# Designing an antibody Fv against a DUF5659 domain-containing protein from Bacillota

Target sequence: MQPFYIKSQRLAGFLMMRGFVLHSMKMDINSRRNIFLFTKSDELLEAIETYKQIKQTKEDATNGKSREIRTQN

Starting design, numbered sequentially along each chain: VH: EVQLVESGGGLVQPGGSLRLSCAASGFTFSKSNMHWVRQAPGKGLEWVGLIITLTGNAIYDPKFQDRATISADNSKNTAYLQMNSLRAEDTAVYYCARLRRITLSYWGQGTLVTVSS VL: DIQMTQSPSSLSASVGDRVTITCRASRDIYNDLNWYQQKPGKAPKVLIYYTSHLQEGVPSRFSGSGSGTDYTLTISSLQPEDFATYYCLQNDKSPWTFGQGTKVEIK

Backbone model:
């Protein structure tokens, strides 16, 4: 298994919704941020690209018209 | 083999316009994310924007948004960057790049735009 | 916009040296940090994506690490062909932003 560690909870949630298996979740006690383990694959990387495209589209709408607070987890 | 070839650079007067082309081959262009990045002589890399070729949606760095247009022609496997109201500070090598494996994995050789009186 | 600050701006090193280049983001970028190499007159070439993943065909002497705002590119044993300028790129938030570059010169 090739590991791929995700540091964004919102991205990890998106990947689970797309059917990718979350193998483990570990909290870094110092930062209190979770680290999410998935299996690295071309399909996983394509799904991450899709997530970022959606995120960029929302960011572009914000930058082009007015400032909006972007929701993050 | 993925290939990206920019063209359309050259000498242009301040206030002028230019359309750059990025001819692509070796992948399904109509389902790709194509980016434009520029580099002024002796300077660093600067992201200009991207196009989602499937939908035709373009996304820009706000500093270029009122004078740049990024487009694509899927029948020609070609992306375009139109720049208007050119200034001396727009002198740069302009690269196109393909998003693959979550980063800009493939780059063209660049085309030089010189804005000078 | 997320500002990316590379250090050092330039360095000189000998063949065989361990070289470390750092990149600091103005806010957390959630490991969306990539490293590029550019030789004079050439387009940039990706070395590392998502902090630590080595691009195919890139020698294993290159490695990346980091989290939060602080990221590092390491060349474990510098080779003559590693003379180049190195850039980090954050792609967490638009506009995507590069560091200012680090020029590596070989003595």
């Amino acid at each position: 298994m090739q590991p791929f560690y995700i540091k964004s909870q919102r991205l990890a949630g998106f990947l689970m919704m797309r059917g990718f298996v979350l193998h483990s979740m570990k909290m870094d006690i110092n930062s209190r941020r979770n680290i999410f383990l998935f299996t690295k694959s071309d399909e996983l990387l394509e799904a991450i690209e899709t997530y970022k495209q959606i995120k960029q589209t929302k960011e572009d709408a914000t930058n082009g018209k007015s400032r909006e607070i972007r929701t993050q987890n | 083999e993925v290939q990206l070839v920019e063209s359309g650079g050259g000498l242009v007067q301040p206030g002028g316009s230019l359309r750059l082309s990025c001819a692509a081959s070796g992948f399904t262009f109509s389902k790709s994310n194509m980016h434009w990045v520029r580099q002024a002589p002796g300077k660093g890399l600067e992201w200009v924007g991207l196009i989602i070729t499937l939908t035709g949606n373009a996304i820009y760095d706000p500093k270029f948004q009122d004078r740049a247009t990024i487009s694509a022609d899927n029948s020609k496997n070609t992306a375009y960057l139109q720049m208007n109201s050119l200034r001396a500070e727009d002198t740069a090598v302009y690269y196109c790049a393909r998003l693959r494996r979550i980063t800009l994995s493939y780059w063209g050789q660049g085309t030089l735009v010189t804005v000078s009186s | 916009d997320i500002q990316m600050t590379q250090s050092p701006s330039s360095l000189s090193a000998s063949v065989g040296d361990r070289v470390t280049i750092t990149c600091r983001a103005s806010r957390d970028i959630y490991n969306d940090l990539n490293w590029y190499q550019q030789k004079p007159g050439k387009a940039p070439k990706v070395l590392i994506y998502y902090t630590s993943h080595l691009q195919e065909g890139v020698p294993s002497r290159f490695s990346g690490s980091g989290s939060g705002t602080d990221y590092t590119l390491t060349i474990s044993s510098l080779q003559p062909e590693d003379f180049a300028t190195y850039y980090c790129l954050q792609n967490d938030k638009s506009p995507w932003t590069f560091g200012q570059g680090t020029k590596v010169e070989i003595k």

All structures and binding effects here are computed predictions, not measurements.

## 1. Heavy I102P and light Y49N

Heavy I102 packs against target L45, I48 and E49, and its backbone hydrogen-bonds to E49. Light Y49 hydrogen-bonds to target K40. How does this mutant compare with the start?

Result: It is predicted to impair binding severely, and no reliable pose emerges. Proline lacks a backbone NH and asparagine has less reach than tyrosine, so either could break a hydrogen bond.

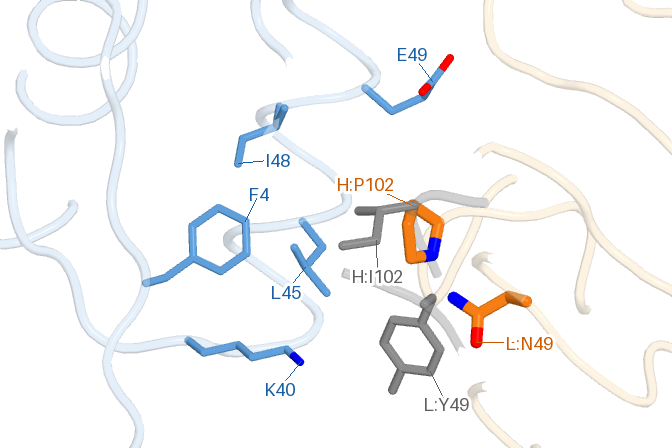
Heavy I102P and light Y49N near target K40, L45, I48 and E49, with old side chains gray, new ones orange and target residues blue. Each close-up shows one of several predicted models, with close polar atoms joined by dashes; the discussion ignores those that don't recur across predictions.

## 2. Light D92A and S94T

Light D92 holds target K55 through a salt bridge and a backbone hydrogen bond, while light S94 hydrogen-bonds to target Q56 and E59. What do alanine and threonine do here?

Result: The modelled interface deteriorates sharply. Light T94 bonds to Q56, but A92 only grazes K55, and light W96 stops packing against Q56. The lost charge pair is a plausible cause.

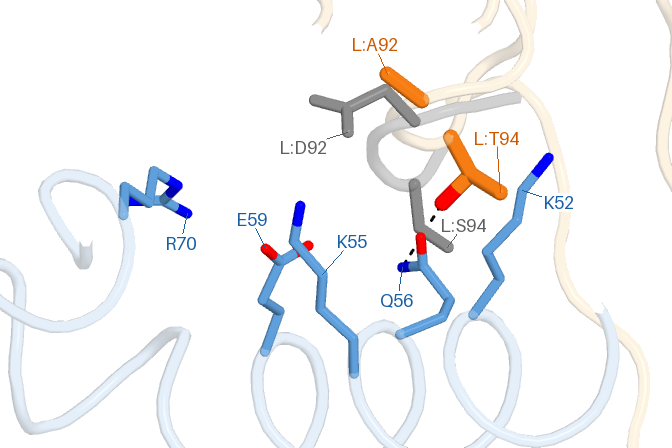
Light D92A and S94T with target K55, Q56 and E59.

## 3. Light D92S and K93F

Light D92 pairs with target K55, and light K93 rests against target E59. Can serine and phenylalanine stand in?

Result: The mutant comes out far behind in the prediction. Light S92 keeps the backbone bond to K55 without the salt bridge, and F93 merely brushes target K55, E59 and R70. This again suggests that the aspartate's charge matters.

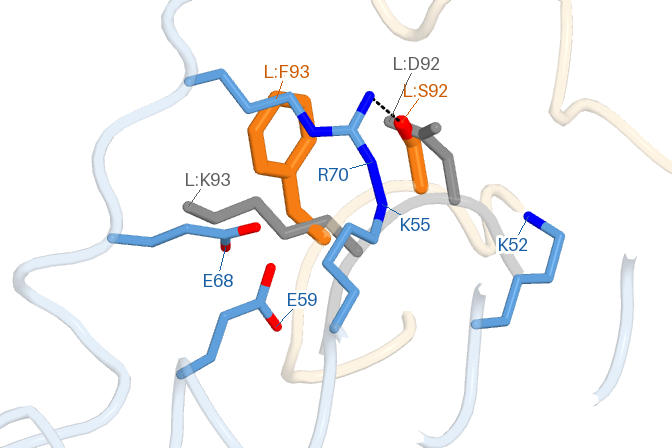
Light D92S and K93F with target K55, E59 and R70.

## 4. Heavy L50T and light D32L

Heavy L50 scarcely reaches target Q56, and light D32 forms a salt bridge with target K52. What follows from replacing both?

Result: The substitutions are expected to reduce affinity greatly, and the binder's placement becomes uncertain. Leucine cannot balance the charge of K52, making light D32L the likelier cause.

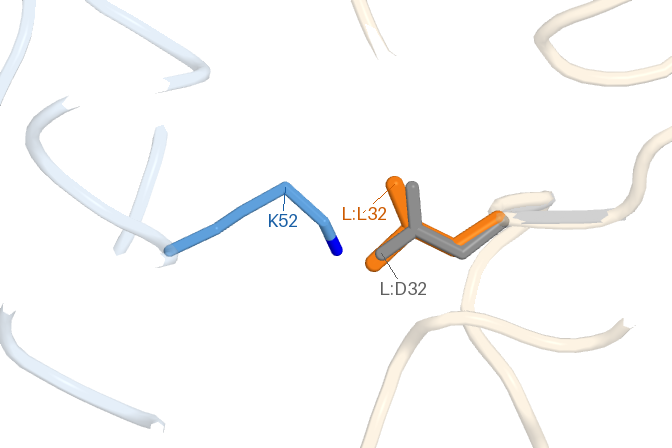
Light D32L, overlaid on the earlier design's pose, with target K52.

## 5. Light Y30R and D32N

Light Y30 lies against target K7, S8 and R33, and light D32 pairs with target K52. Do arginine and asparagine suit these sites?

Result: Together they are predicted to be very harmful, leaving no dependable pose. Adding a positive charge and removing a negative one probably both work poorly beside these basic target residues.

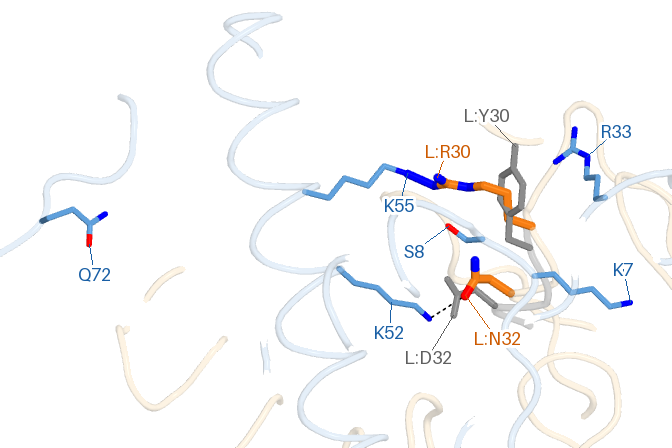
Light Y30R and D32N with target K7, S8, R33 and K52.

## 6. Heavy T53V and light K93S

Heavy T53 has no consistent target contact, and light K93 packs against target E59. How does this mutant fare?

Result: It is predicted to improve binding and becomes the running best, carrying both substitutions forward. Heavy V53 stays clear of the target, and light S93 only skims target K55 and E59. The contacts do not explain the gain, though removing a positive charge near K55 might help.

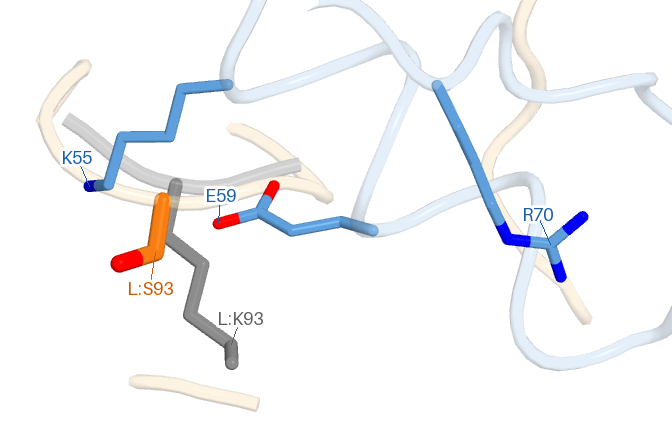
Light K93S with target K55, E59 and R70.

## 7. Heavy I102D and light N91D

Heavy I102 sits against target L45, I48 and E49, and light N91 makes a backbone hydrogen bond with target K52. What is the effect of aspartate at both positions?

Result: The prediction puts this mutant far behind the running best, without a trustworthy pose. Heavy D102 would put a charge against hydrophobic side chains and beside acidic E49, a likely mismatch.

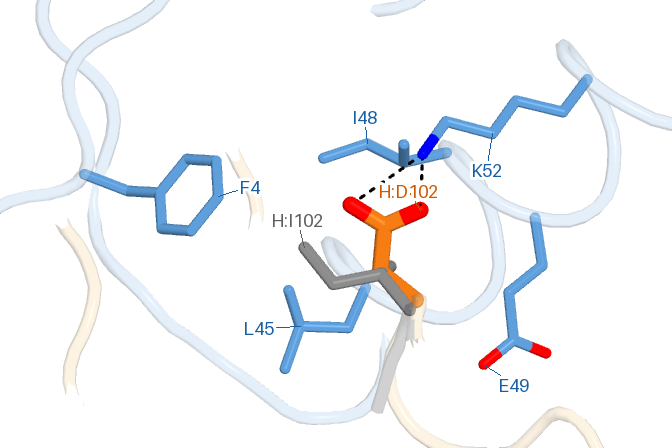
Heavy I102D with target L45, I48 and E49.

## 8. Heavy R100N and light D32T

Heavy R100 lightly touches target D42, E46 and E49, while light D32 pairs with target K52. What happens when both become neutral?

Result: A large reduction in affinity is expected, and no convincing pose is found. Each substitution removes a charge that complements the target. The shared loss of light D32 in mutants 4, 5 and 8 points to its salt bridge, although it is never changed alone.

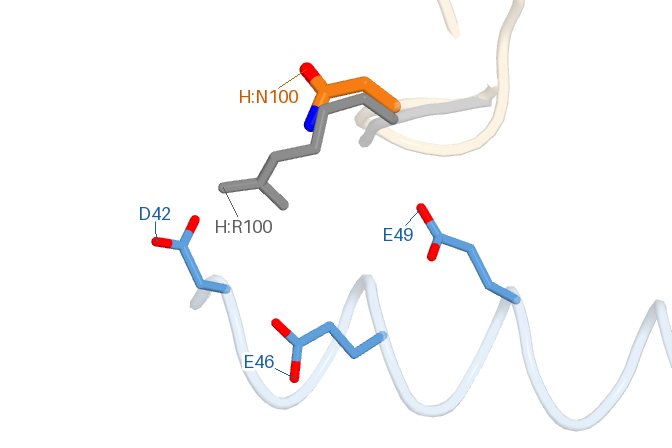
Heavy R100N, overlaid on the earlier design's pose, with target D42, E46 and E49.

## 9. Light N91D and D92R

Light N91 bonds through its backbone to target K52, and light D92 forms a salt bridge with target K55. How does rearranging the charges affect the prediction?

Result: The modelled interface deteriorates badly, with no settled pose. Light R92 would probably repel K55, and an aspartate one position earlier does not appear to compensate.

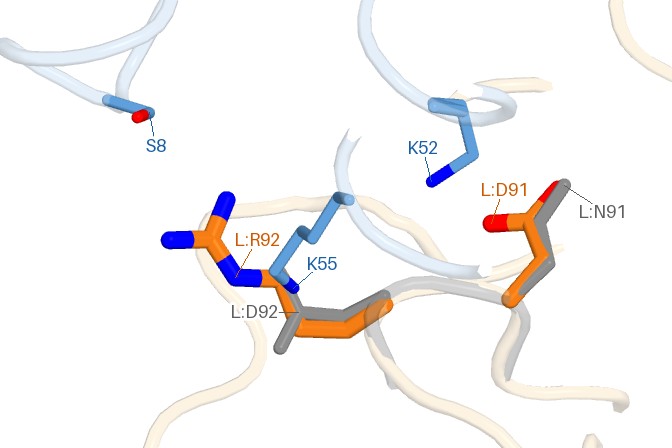
Light N91D and D92R, overlaid on the earlier design's pose, with target K52 and K55.

## 10. Light Y30K and S93T

In the running best, light Y30 packs against target S8, and light S93 grazes target K55 and E59. What do lysine and threonine bring?

Result: The pair is predicted to impair binding strongly, although both new residues keep those contacts. Elsewhere, heavy R100 gains a salt bridge with target E46, but light H53 loses its hydrogen bond to target K40. As with arginine, a positive charge at light 30 may be unwelcome near target K7 and R33.

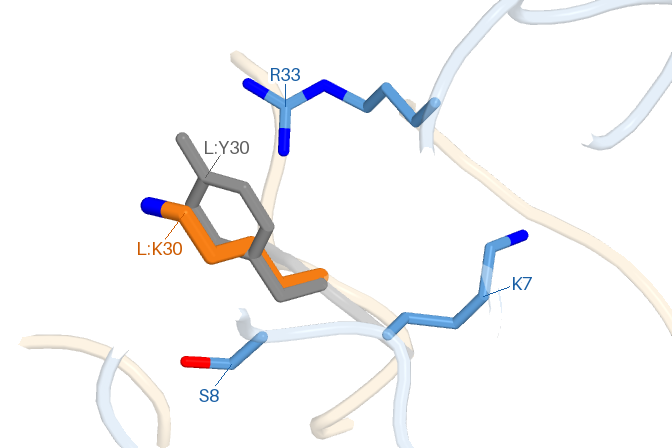
Light Y30K with target K7, S8 and R33.

## 11. Heavy I59N and light N31E

Heavy I59 packs against target Q56 and D60, and light N31 against target K7. Where does this mutant stand?

Result: It comes out behind in the prediction. Light E31 keeps the K7 contact and adds a salt bridge with target R33, but heavy N59 makes no lasting contact. The pose shifts, and heavy I52 leaves target Q53. The lost packing may outweigh the new charge pair.

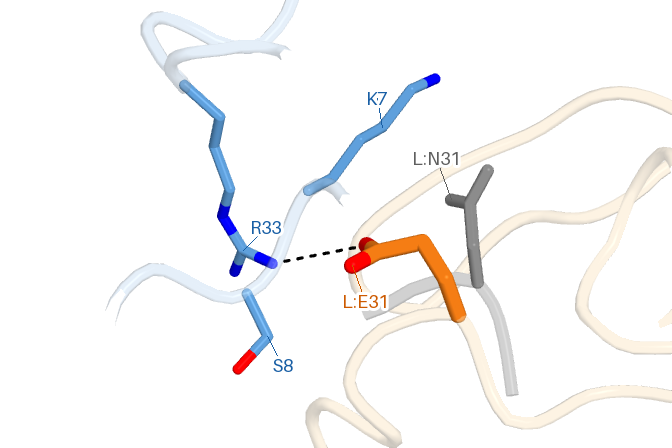
Light N31E with target K7, S8 and R33.

## 12. Heavy R101L and light S94T

Heavy R101 forms a salt bridge with target D42, packs against L45, bonds through its backbone to E49 and lies near the like charge of K40. Light S94 makes a backbone hydrogen bond with target E59. What does replacing them do?

Result: The mutant is expected to reduce affinity steeply and has no reliable pose. Leucine would ease repulsion from K40 but forfeit the D42 salt bridge, probably a poor exchange. Light S94T, also in mutant 2, may contribute.

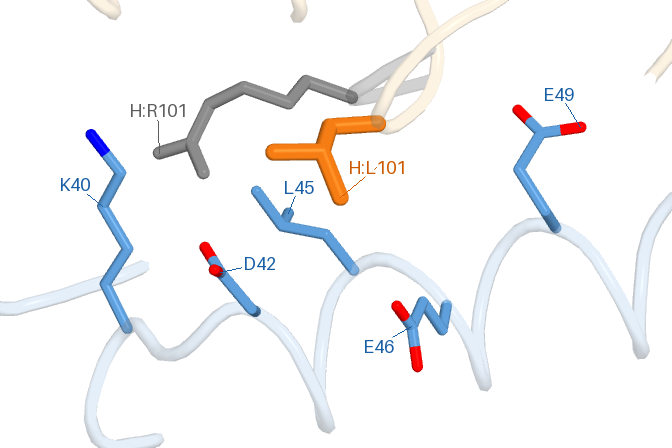
Heavy R101L with target K40, D42, L45 and E49.

## 13. Heavy N33L and light W96F

Heavy N33 rests on target Q53, and light W96 on target Q56. How do leucine and phenylalanine compare?

Result: This combination is predicted to be highly harmful. Heavy L33 still packs against Q53, but light F96 hardly reaches Q56, and the light S94 backbone bond moves from target E59 to Q56. The smaller ring may underfill the space, or leucine may suit polar Q53 poorly.

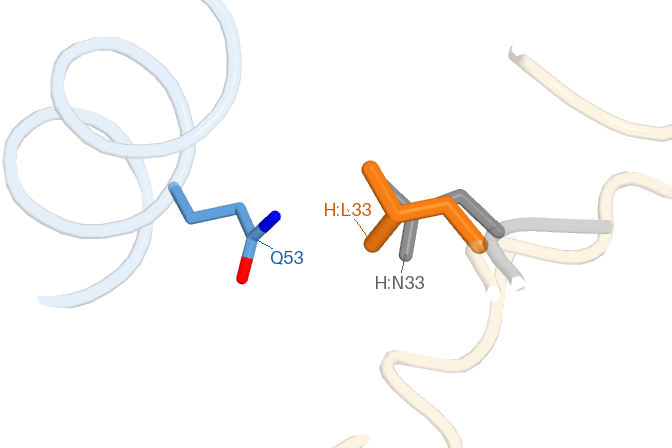
Heavy N33L with target Q53.

## 14. Heavy L99I and I102E

Heavy L99 packs against target E49, and heavy I102 against target L45, I48 and E49. What is predicted for isoleucine and glutamate?

Result: The modelled interface deteriorates drastically, and the pose is unresolved. Like aspartate, glutamate at heavy 102 probably fits badly on a hydrophobic patch bordered by E49.

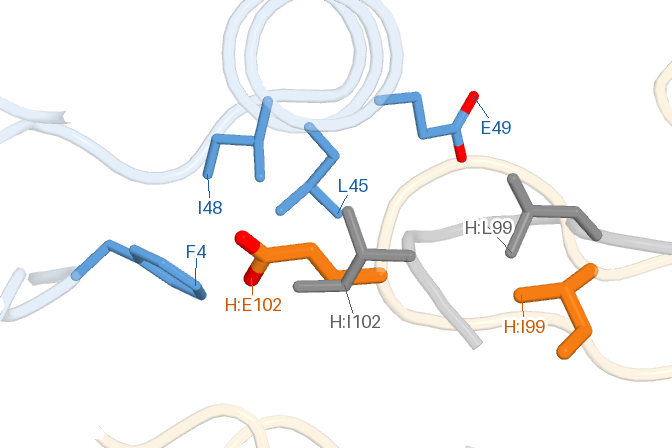
Heavy L99I and I102E, overlaid on the earlier design's pose, with target L45, I48 and E49.

## 15. Heavy A58T and light N31D

Heavy A58 makes only glancing contact with target D60, and light N31 packs against target K7. What changes with threonine and aspartate?

Result: The mutant is expected to enhance affinity, and both substitutions join the running best. Heavy T58 hydrogen-bonds to the backbone of target R67 and packs against I69, as its hydroxyl and methyl groups would allow. Light D31 adds a salt bridge with K7. Either or both may account for the gain, despite light S94 losing its backbone bond to target E59.

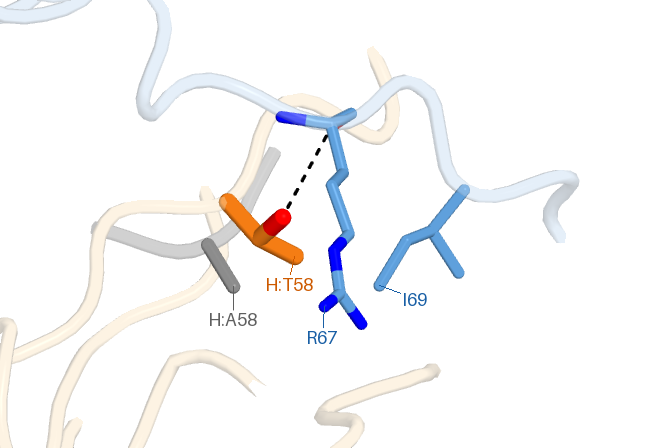
Heavy A58T with target R67 and I69.

## 16. Heavy L99V and light N91D

Heavy L99 lies against target E49, and light N91 makes a backbone hydrogen bond with target K52. How do valine and aspartate fare?

Result: They are predicted to impair binding. Heavy V99 still packs against E49, and light D91 trades the backbone bond for a salt bridge with K52. Heavy Q65, however, loses its hydrogen bonds to target K65 and R67. Since light D32 already pairs with K52 in the running best, another acid may add little.

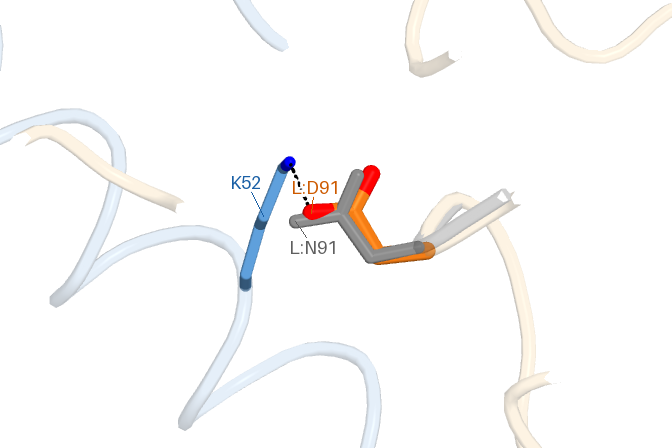
Light N91D with target K52.

## The best design and what the target wants

Mutant 15 is the best overall, combining heavy T53V and A58T with light N31D and K93S. It comes out far ahead of the start in the prediction, with a confidently modelled interface.

Final design: VH: EVQLVESGGGLVQPGGSLRLSCAASGFTFSKSNMHWVRQAPGKGLEWVGLIIVLTGNTIYDPKFQDRATISADNSKNTAYLQMNSLRAEDTAVYYCARLRRITLSYWGQGTLVTVSS VL: DIQMTQSPSSLSASVGDRVTITCRASRDIYDDLNWYQQKPGKAPKVLIYYTSHLQEGVPSRFSGSGSGTDYTLTISSLQPEDFATYYCLQNDSSPWTFGQGTKVEIK

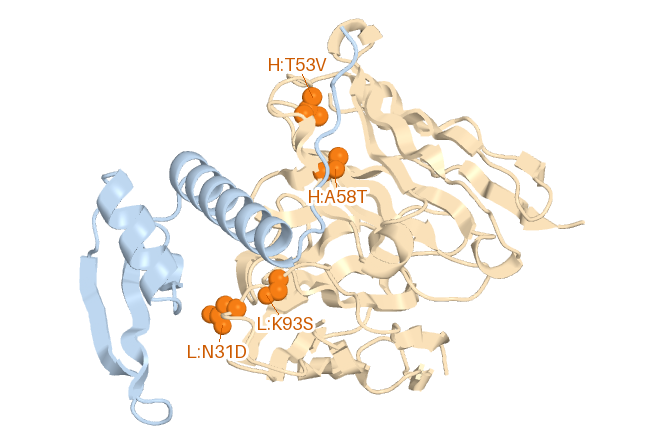
The final complex, with the target pale blue, the binder pale orange and side chains that differ from the start as orange spheres.

Because substitutions come in pairs, each position's role is inferred. The predictions favor acidic light-chain residues facing the target's basic ones: D31 for K7, D32 for K52 and D92 for K55, with light D28 also pairing with target R33. Heavy R100 and R101 supply the opposite charge for target D42.

They also favor hydrophobic packing by heavy I102 on target L45 and I48, and by heavy I59 on target Q56 and D60. Light Y30, Y49, Y50 and H53 present rings to the surface around target F4, R33 and K40. Small polar side chains appear to suit heavy 58, where threonine reaches the target's R67 and I69, and light 93, which holds serine.

The predictions argue against removing the acids at light 32 and 92, placing a positive charge at light 30, or putting proline or an acid at heavy 102. Shrinking light W96 and adding an acid at light 91 also look unpromising, as a new salt bridge need not make up for contacts lost elsewhere.